The starting design was a nanobody that, in its modelled pose, lay across a helical patch of a WW domain-containing protein from Hymenobacter. All structures and binding effects here were computed, not measured.

Target sequence: MRKRLSPPPYSPEIATQLTAFWQGVATLELKYDTYFTSTPSRRSQWQEPQPSTLTENLVLQCTKAPVRLSLHPHLPEEIAQETRALFQQLFGA

Starting nanobody: QVQLQESGGGLVQPGGSLRLSCAASGRISSTDAVSWFRQAPGKEREFVATANLNGFLRFYADSVQGRFTVSRDNAKNTVYLQMNSLKPEDTAVYYCAIVQRDASGRAYAYWGQGTQVTVSS

Co-folded model of the target and the binder:
């Protein structure tokens, strides 16, 4: 059995906050679906391009406290600001 | 497979109130977000509000902040949109949607059929 390199489990509060964050990300992808459906994924195959996602435009570093958010610099500022606001709502500052 | 049904729309005077319901059935989780969108004639669909069924996630469009409130009844798998201080600009068909992800991480929405809200004197 391969040993998994993973962090200790989060508290139940952090796990709840992460679940809510990922649902908020999905909601923002829906809110901004015109942008995401018209912008090819950076991970698209050459022959079958896929729409981009907000998920692929962010990194959530959740293996250590505090949880940290990084956004891709090409993400439109309106979407970036709302994503940061979602993060602040759930993880504070 | 998720089915959503909105209800509670109608005609109301400016300054009035309505409460919309979005009843969900099918495969849903208490962490799934239910979102409200609206579309007026000749305009693009506009985000209104979101909440998940466990109540942990809530956020609102700036245009409705302070006037609209999302609530839920977990026993009925129903999310409500309480709309107060209604303005003619709130006139639209209101839709609820649930967003879920497939194995590739792509978000998909299941939509209700919509309920008409008309704010007019």
């Amino acid at each position: 059995m391969r040993k998994r390199l993973s962090p200790p489990p989060y508290s139940p509060e952090i796990a709840t906050q992460l679940t809510a964050f990922w649902q908020g990300v999905a909601t923002l992808e829906l809110k901004y679906d015109t942008y995401f459906t018209s912008t090819p994924s950076r991970r698209s195959q050459w022959q079958e391009p896929q729409p981009s996602t907000l998920t692929e435009n962010l990194v959530l570093q959740c293996t250590k406290a505090p949880v940290r958010l990084s956004l891709h610099p090409h993400l439109p500022e309106e979407i970036a600001q709302e994503t940061r606001a979602l993060f602040q709502q759930l993880f504070g500052a | 497979q998720v089915q959503l049904q909105e209800s509670g729309g109608g005609l109301v005077q400016p300054g009035g109130s309505l409460r919309l319901s979005c009843a969900a059935s099918g495969r849903i989780s208490s962490t799934d977000a239910v979102s409200w969108f609206r579309q007026a004639p000749g305009k693009e669909r506009e985000f209104v509000a979101t909440a998940n069924l466990n109540g942990f996630l809530r956020f609102y469009a700036d245009s409705v902040q302070g006037r609209f409130t999302v609530s839920r009844d977990n026993a009925k798998n129903t999310v409500y949109l309480q709309m107060n201080s209604l303005k003619p600009e709130d006139t639209a068909v209101y839709y609820c949607a649930i967003v879920q992800r497939d194995a590739s991480g792509r978000a998909y929405a299941y939509w209700g059929q919509g309920t008409q809200v008309t704010v007019s004197s």

Numbering is sequential along each chain, not by an antibody scheme. CDR2 reached from the target's T16 to its L28 and across to Q89 and L90, while CDR3 lay mainly over target A26, E29 and L30. The binder's T31, in CDR1, touched target T19, and its framework aromatics F37, F47 and W111 together covered target T27, L30 and K31. This design was the first baseline.

The first variant was F56V, in CDR2, where the phenylalanine had rested on target T16 and Q17. The change seemed to help predicted binding, and it became the baseline. Valine kept T16 and traded Q17 for A20, suggesting that a compact aliphatic group suited this stretch of helix better than a ring.

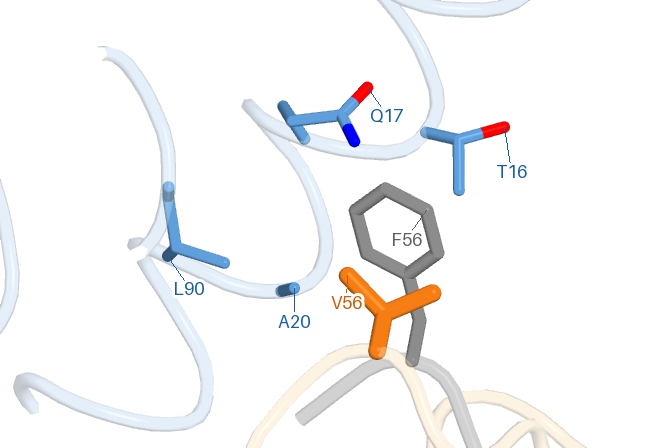
F56V beside target T16, Q17, A20 and L90, with the old side chain gray, the new one orange and target residues blue. Throughout, dashed lines are the polar contacts of just the one model drawn; a bond that most other predictions lack is treated as absent in the text.

F59S+V99M+A109M altered CDR2's F59, which lay on target T27, L28 and L86, and CDR3's V99 and A109, which touched target A26 and L30 respectively. Adding these mutations was expected to weaken binding, and they were dropped. No reliable pose emerged. Lost hydrophobic cover at 59 or crowding by the methionines could have been responsible.

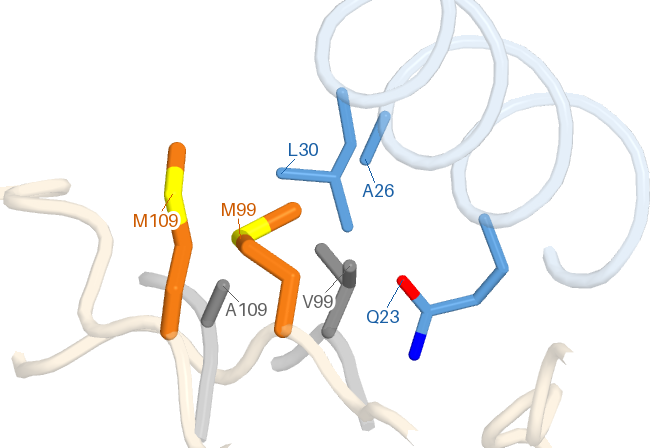
V99M and A109M laid onto the earlier pose, near target Q23, A26 and L30.

R58T replaced a CDR2 arginine whose backbone hydrogen-bonded to target Q89. In silico it looked like a wash, and the baseline stayed. Threonine made the same bond, as might be expected of a main-chain contact.

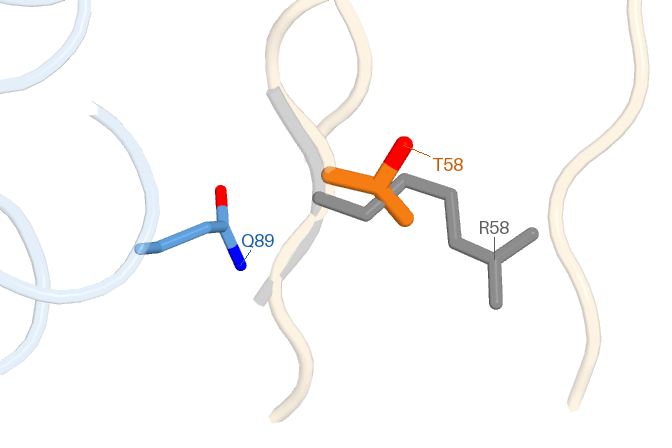
R58T beside target Q89.

Y108R changed a CDR3 tyrosine that had no consistent contact with the target. Predicted binding strength grew, and the mutation was carried forward. The arginine had no consistent contact either, but binder L57 now touched target Q23 and G24, and binder A107 touched target A26. The benefit may have been indirect, through the way the loops settled.

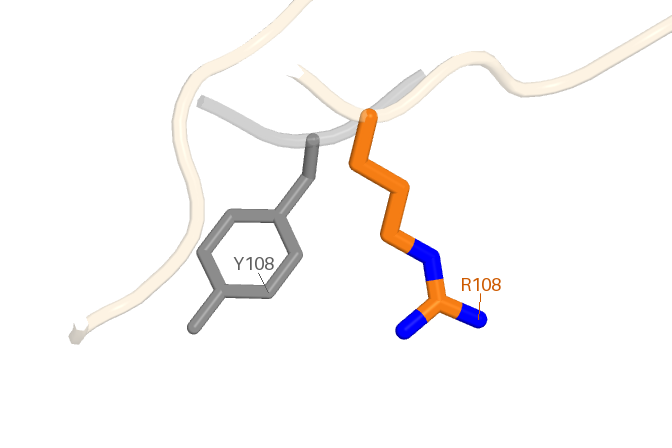
Y108R, with no target residue close enough to draw.

T31Y+T50Y+R101V touched every CDR. T31 had packed on target T19 and made a backbone hydrogen bond to Q23, and T50 had sat against target T27. R101 had hydrogen-bonded to target T55 and the backbone of W22. The set amounted to a large downgrade in predicted binding and was discarded. The model could not place it with confidence. Bulky tyrosines and the loss of arginine's hydrogen bonds were both plausible causes.

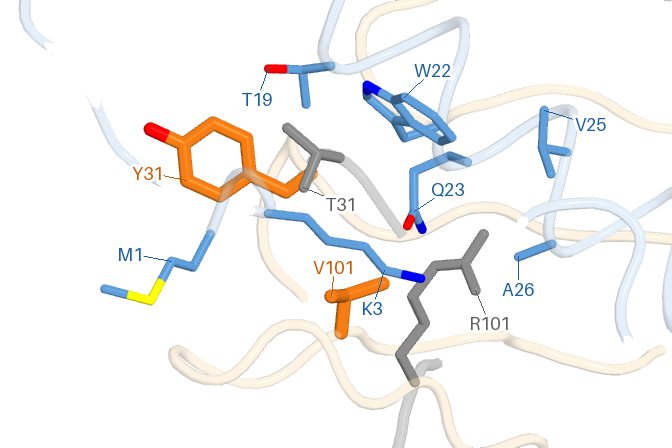
R101V and T31Y laid onto the earlier pose, near target T19, W22, Q23, V25 and A26.

V56F+R58A+A107K changed the valine on target T16 and A20, the arginine whose backbone bonded to target Q89, and the CDR3 alanine on target A26. Against the baseline, it lost heavily on predicted affinity and was set aside. Its pose was uncertain. Restoring the less favored phenylalanine may have contributed, but the effects could not be separated.

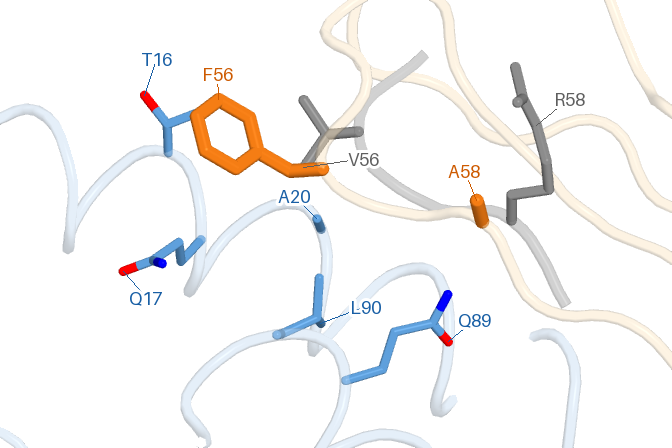
V56F and R58A near target T16, Q17, A20, Q89 and L90.

A107K was then tested alone, again replacing the alanine on target A26. It seemed to hurt modelled binding, so the baseline held. The lysine formed a salt bridge with target E29 and a hydrogen bond to T55, and binder A33 gained a backbone bond to target Q23. However, binder R101 lost its bond to the target's W22 backbone. The lysine may have disturbed the nearby arginine, and exposed salt bridges often repay little of the cost of shedding water.

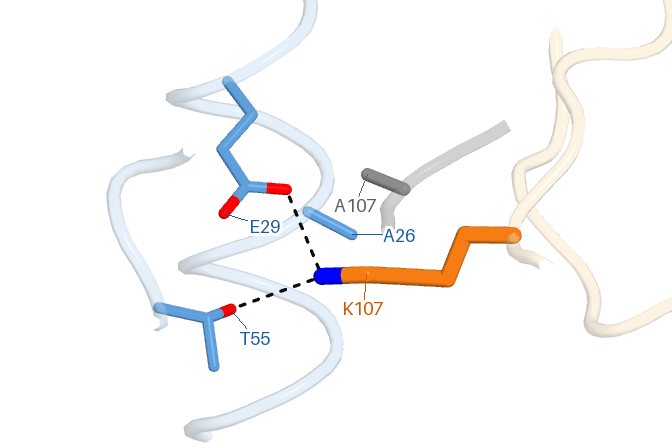
A107K near target A26, E29 and T55, with the old binder laid onto the new pose.

N52T+R58T+A107K combined a change at CDR2's N52, which only grazed target A20, with the earlier swaps beside target Q89 and A26. Together they were predicted to tighten binding, and all three entered the baseline. T52 brushed target Q23, T58 kept the backbone bond, and K107 again reached target E29 and T55. Binder A33 gained a backbone bond to Q23 as T31 lost its own, and L57 shifted from target Q23 and G24 to A20. Neither R58T nor A107K had helped alone, so the gain may have come from N52T or from the combination.

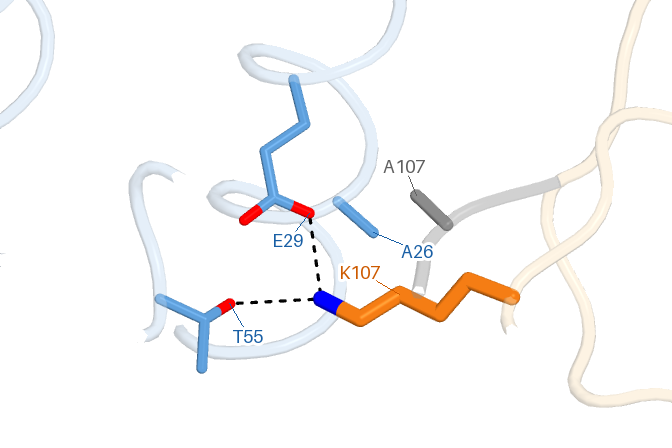
A107K with target A26, E29 and T55.

T50E+T52L+L57M fell entirely in CDR2. T50 had packed on target T27, T52 had skimmed Q23, and L57 had nestled among A20, L86 and L90. Checked in silico, it looked like a major downgrade and was not kept. There was no dependable pose to inspect. A partly buried charge at 50 could have been costly, as could either of the other changes in shape.

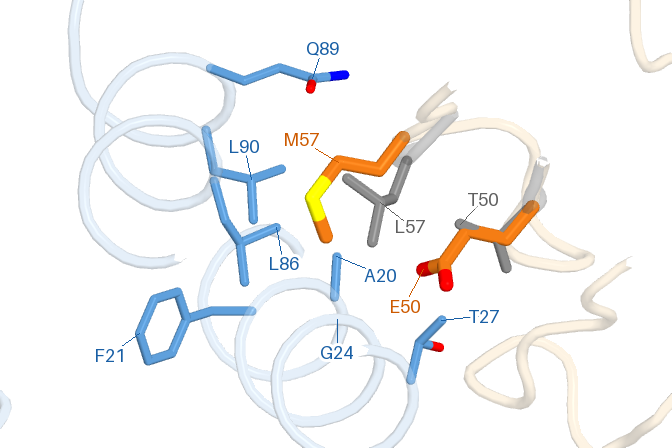
L57M and T50E laid onto the earlier pose, near target A20, G24, T27, L86 and L90.

A33N enlarged a CDR1 alanine that packed on target Q23 and bonded to it through the backbone. Computed binding strength shrank sharply, and alanine stayed. Asparagine still touched Q23 and added a hydrogen bond to target T27, but the backbone bond disappeared, as did binder L57's contact with target A20. The larger side chain probably kept CDR1 from sitting as close.

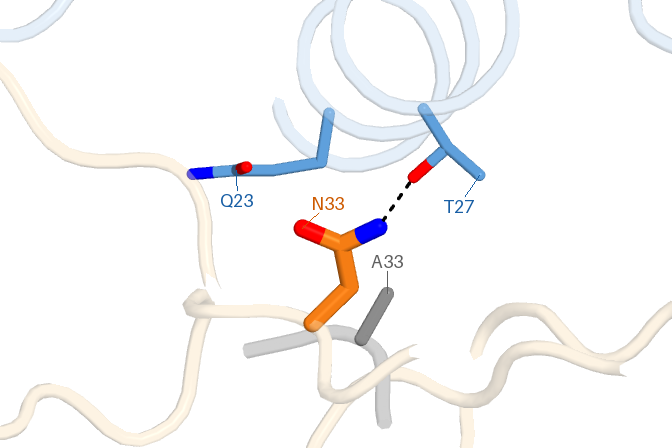
A33N beside target Q23 and T27.

V56L lengthened the side chain resting on target T16 and A20. It was a neutral mutation for predicted binding, and valine was retained. Leucine touched the same residues, while the neighboring L57 exchanged target A20 for Q89. The site apparently accepted either aliphatic group.

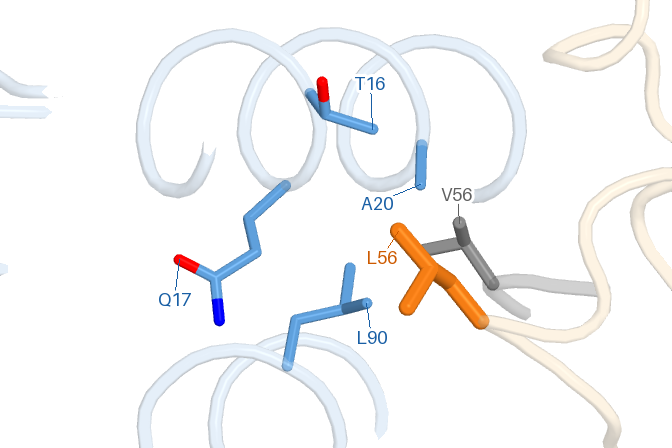
V56L near target T16, Q17, A20 and L90.

T52V+V56P+A109V replaced the threonine at the edge of target Q23, the valine on T16 and A20, and the alanine on L30. The variant lost badly to the baseline on modelled affinity and was dropped. It gave no trustworthy pose. Proline may have distorted CDR2, although the missing hydroxyl at 52 or added bulk at 109 could also have mattered.

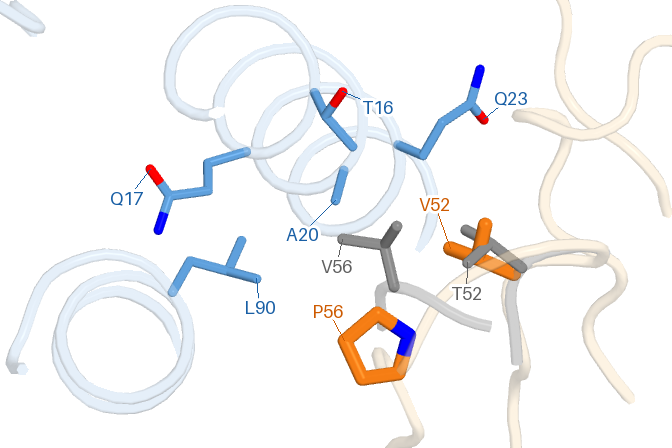
V56P and T52V near target T16, Q17, A20, Q23 and L90.

L57V shortened the leucine lodged among target A20, L86 and L90. The change seemed to hurt predicted binding severely, and leucine remained. The model found no convincing placement. Valine is shorter and branches next to the backbone, so it probably fitted this hydrophobic patch poorly.

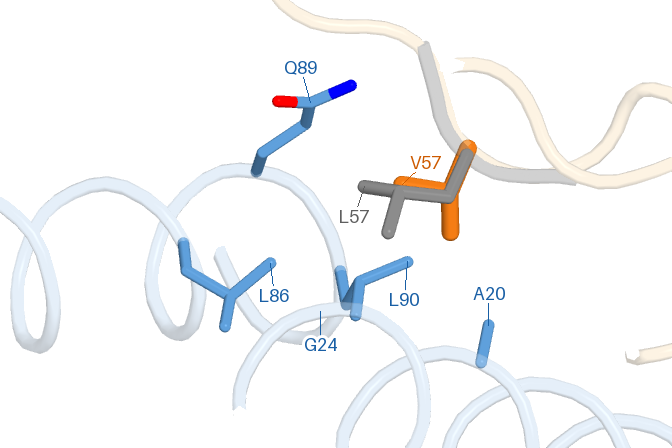
L57V laid onto the earlier pose, near target A20, G24, L86, Q89 and L90.

A33Y put a ring in place of the alanine that packed against and backbone-bonded to target Q23. It was expected to make binding much weaker and was rejected. No pose was well supported. As with asparagine, the likely problem was too little room against the helix.

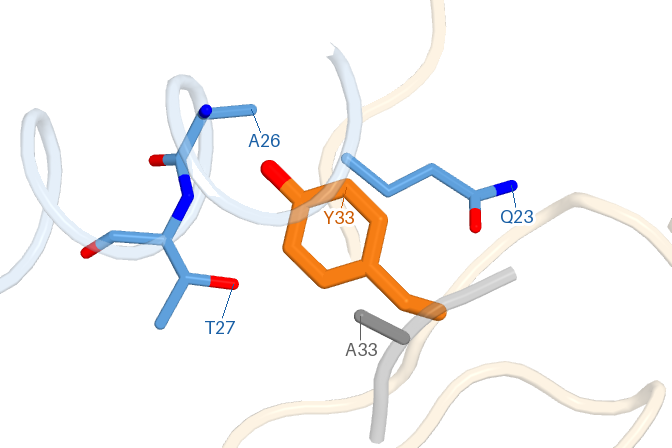
A33Y near target Q23, A26 and T27.

A33S+S35D+F59M changed the same alanine at target Q23, a CDR1 serine that just reached T27, and the CDR2 phenylalanine on T27 and L28. In silico it looked like an upgrade and became the baseline. S33 hydrogen-bonded to Q23, D35 packed on and hydrogen-bonded to T27, and M59 lay on target L86. Binder T50 also gained a bond to T27, T52 packed on Q23, and framework R45 bonded to the backbone of target L30. Meanwhile, binder V99 lost its packing on target A26 and L30, and K107 its bond to T55. Better pairing with the helix's polar side chains could explain the gain, though no mutation was tested alone.

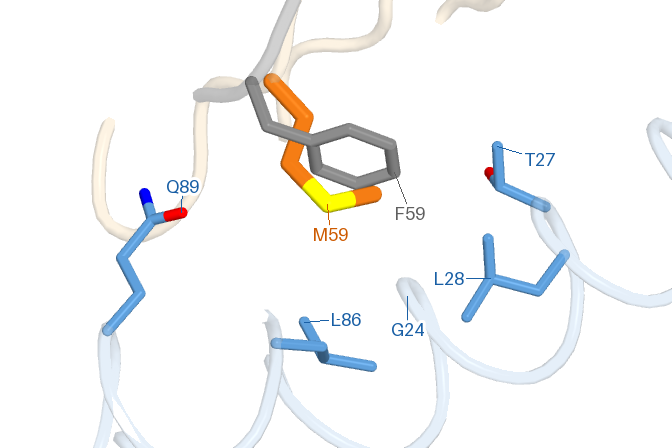
F59M near target G24, T27, L28, L86 and Q89.

A109W replaced a CDR3 alanine that by now made only glancing contact with target L30. Predicted binding strength fell steeply, and the baseline was unchanged. Tryptophan spread over target A26, T27 and L30, but binder T50 lost its hold on T27 and T52 its packing on Q23. The ring seemed to win its contacts by levering CDR2 away.

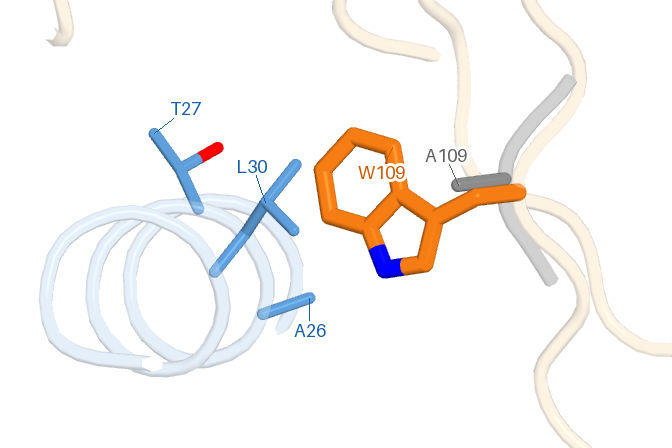
A109W beside target A26, T27 and L30.

L57I swapped the leucine on target L86 and L90 for its isomer. This was a large downgrade in computed binding, and it was not adopted. Isoleucine touched both residues and A20 as well, but binder M59 left target L86 and T50 lost its bond to T27. Given the valine result, branching next to the backbone probably unsettled CDR2.

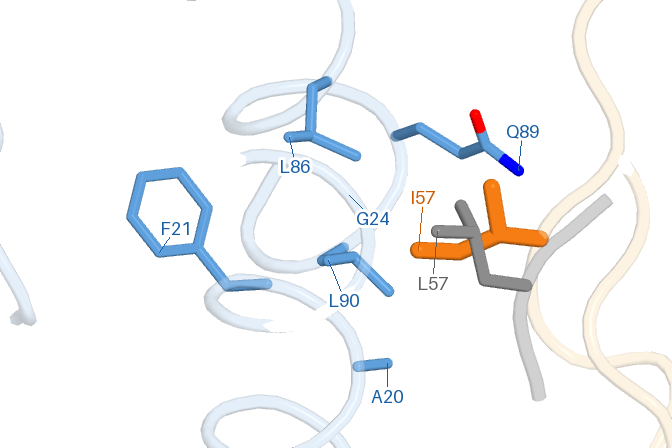
L57I near target A20, F21, G24, L86, Q89 and L90.

The best design carried A33S+S35D+N52T+F56V+R58T+F59M+A107K+Y108R. It had a confidently modelled interface and was predicted to bind far better than the starting nanobody.

Final sequence: QVQLQESGGGLVQPGGSLRLSCAASGRISSTDSVDWFRQAPGKEREFVATATLNGVLTMYADSVQGRFTVSRDNAKNTVYLQMNSLKPEDTAVYYCAIVQRDASGRKRAYWGQGTQVTVSS

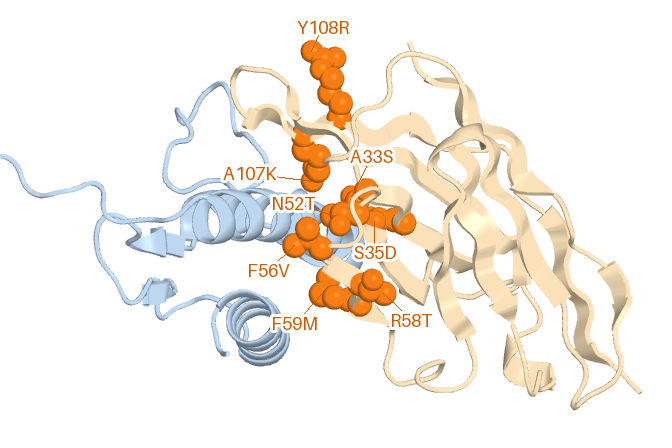
The final complex, with the target pale blue, the binder pale orange and side chains that differ from the start as orange spheres.

Overall, the predictions favored small polar residues facing the target's Q23 and T27: serine at binder position 33, aspartate at 35, and threonine at 50 and 52. On the hydrophobic side, they favored valine or leucine at 56 against target T16 and A20, and leucine specifically at 57 against L86 and L90, with methionine at 59 alongside. Position 58 held target Q89 through its backbone and accepted arginine or threonine.

The preferred design also kept binder F37, F47 and W111 over target T27, L30 and K31, and R101 at the target's W22 backbone. Lysine at 107 paired with target E29 but was favored only in combination, while arginine at 108 helped without steady contact. The clearest things to avoid were side chains much larger than serine at 33, valine or isoleucine at 57, and tryptophan at 109. In these models, new contacts were a poor trade when they came with the loss of existing bonds to Q23 or T27.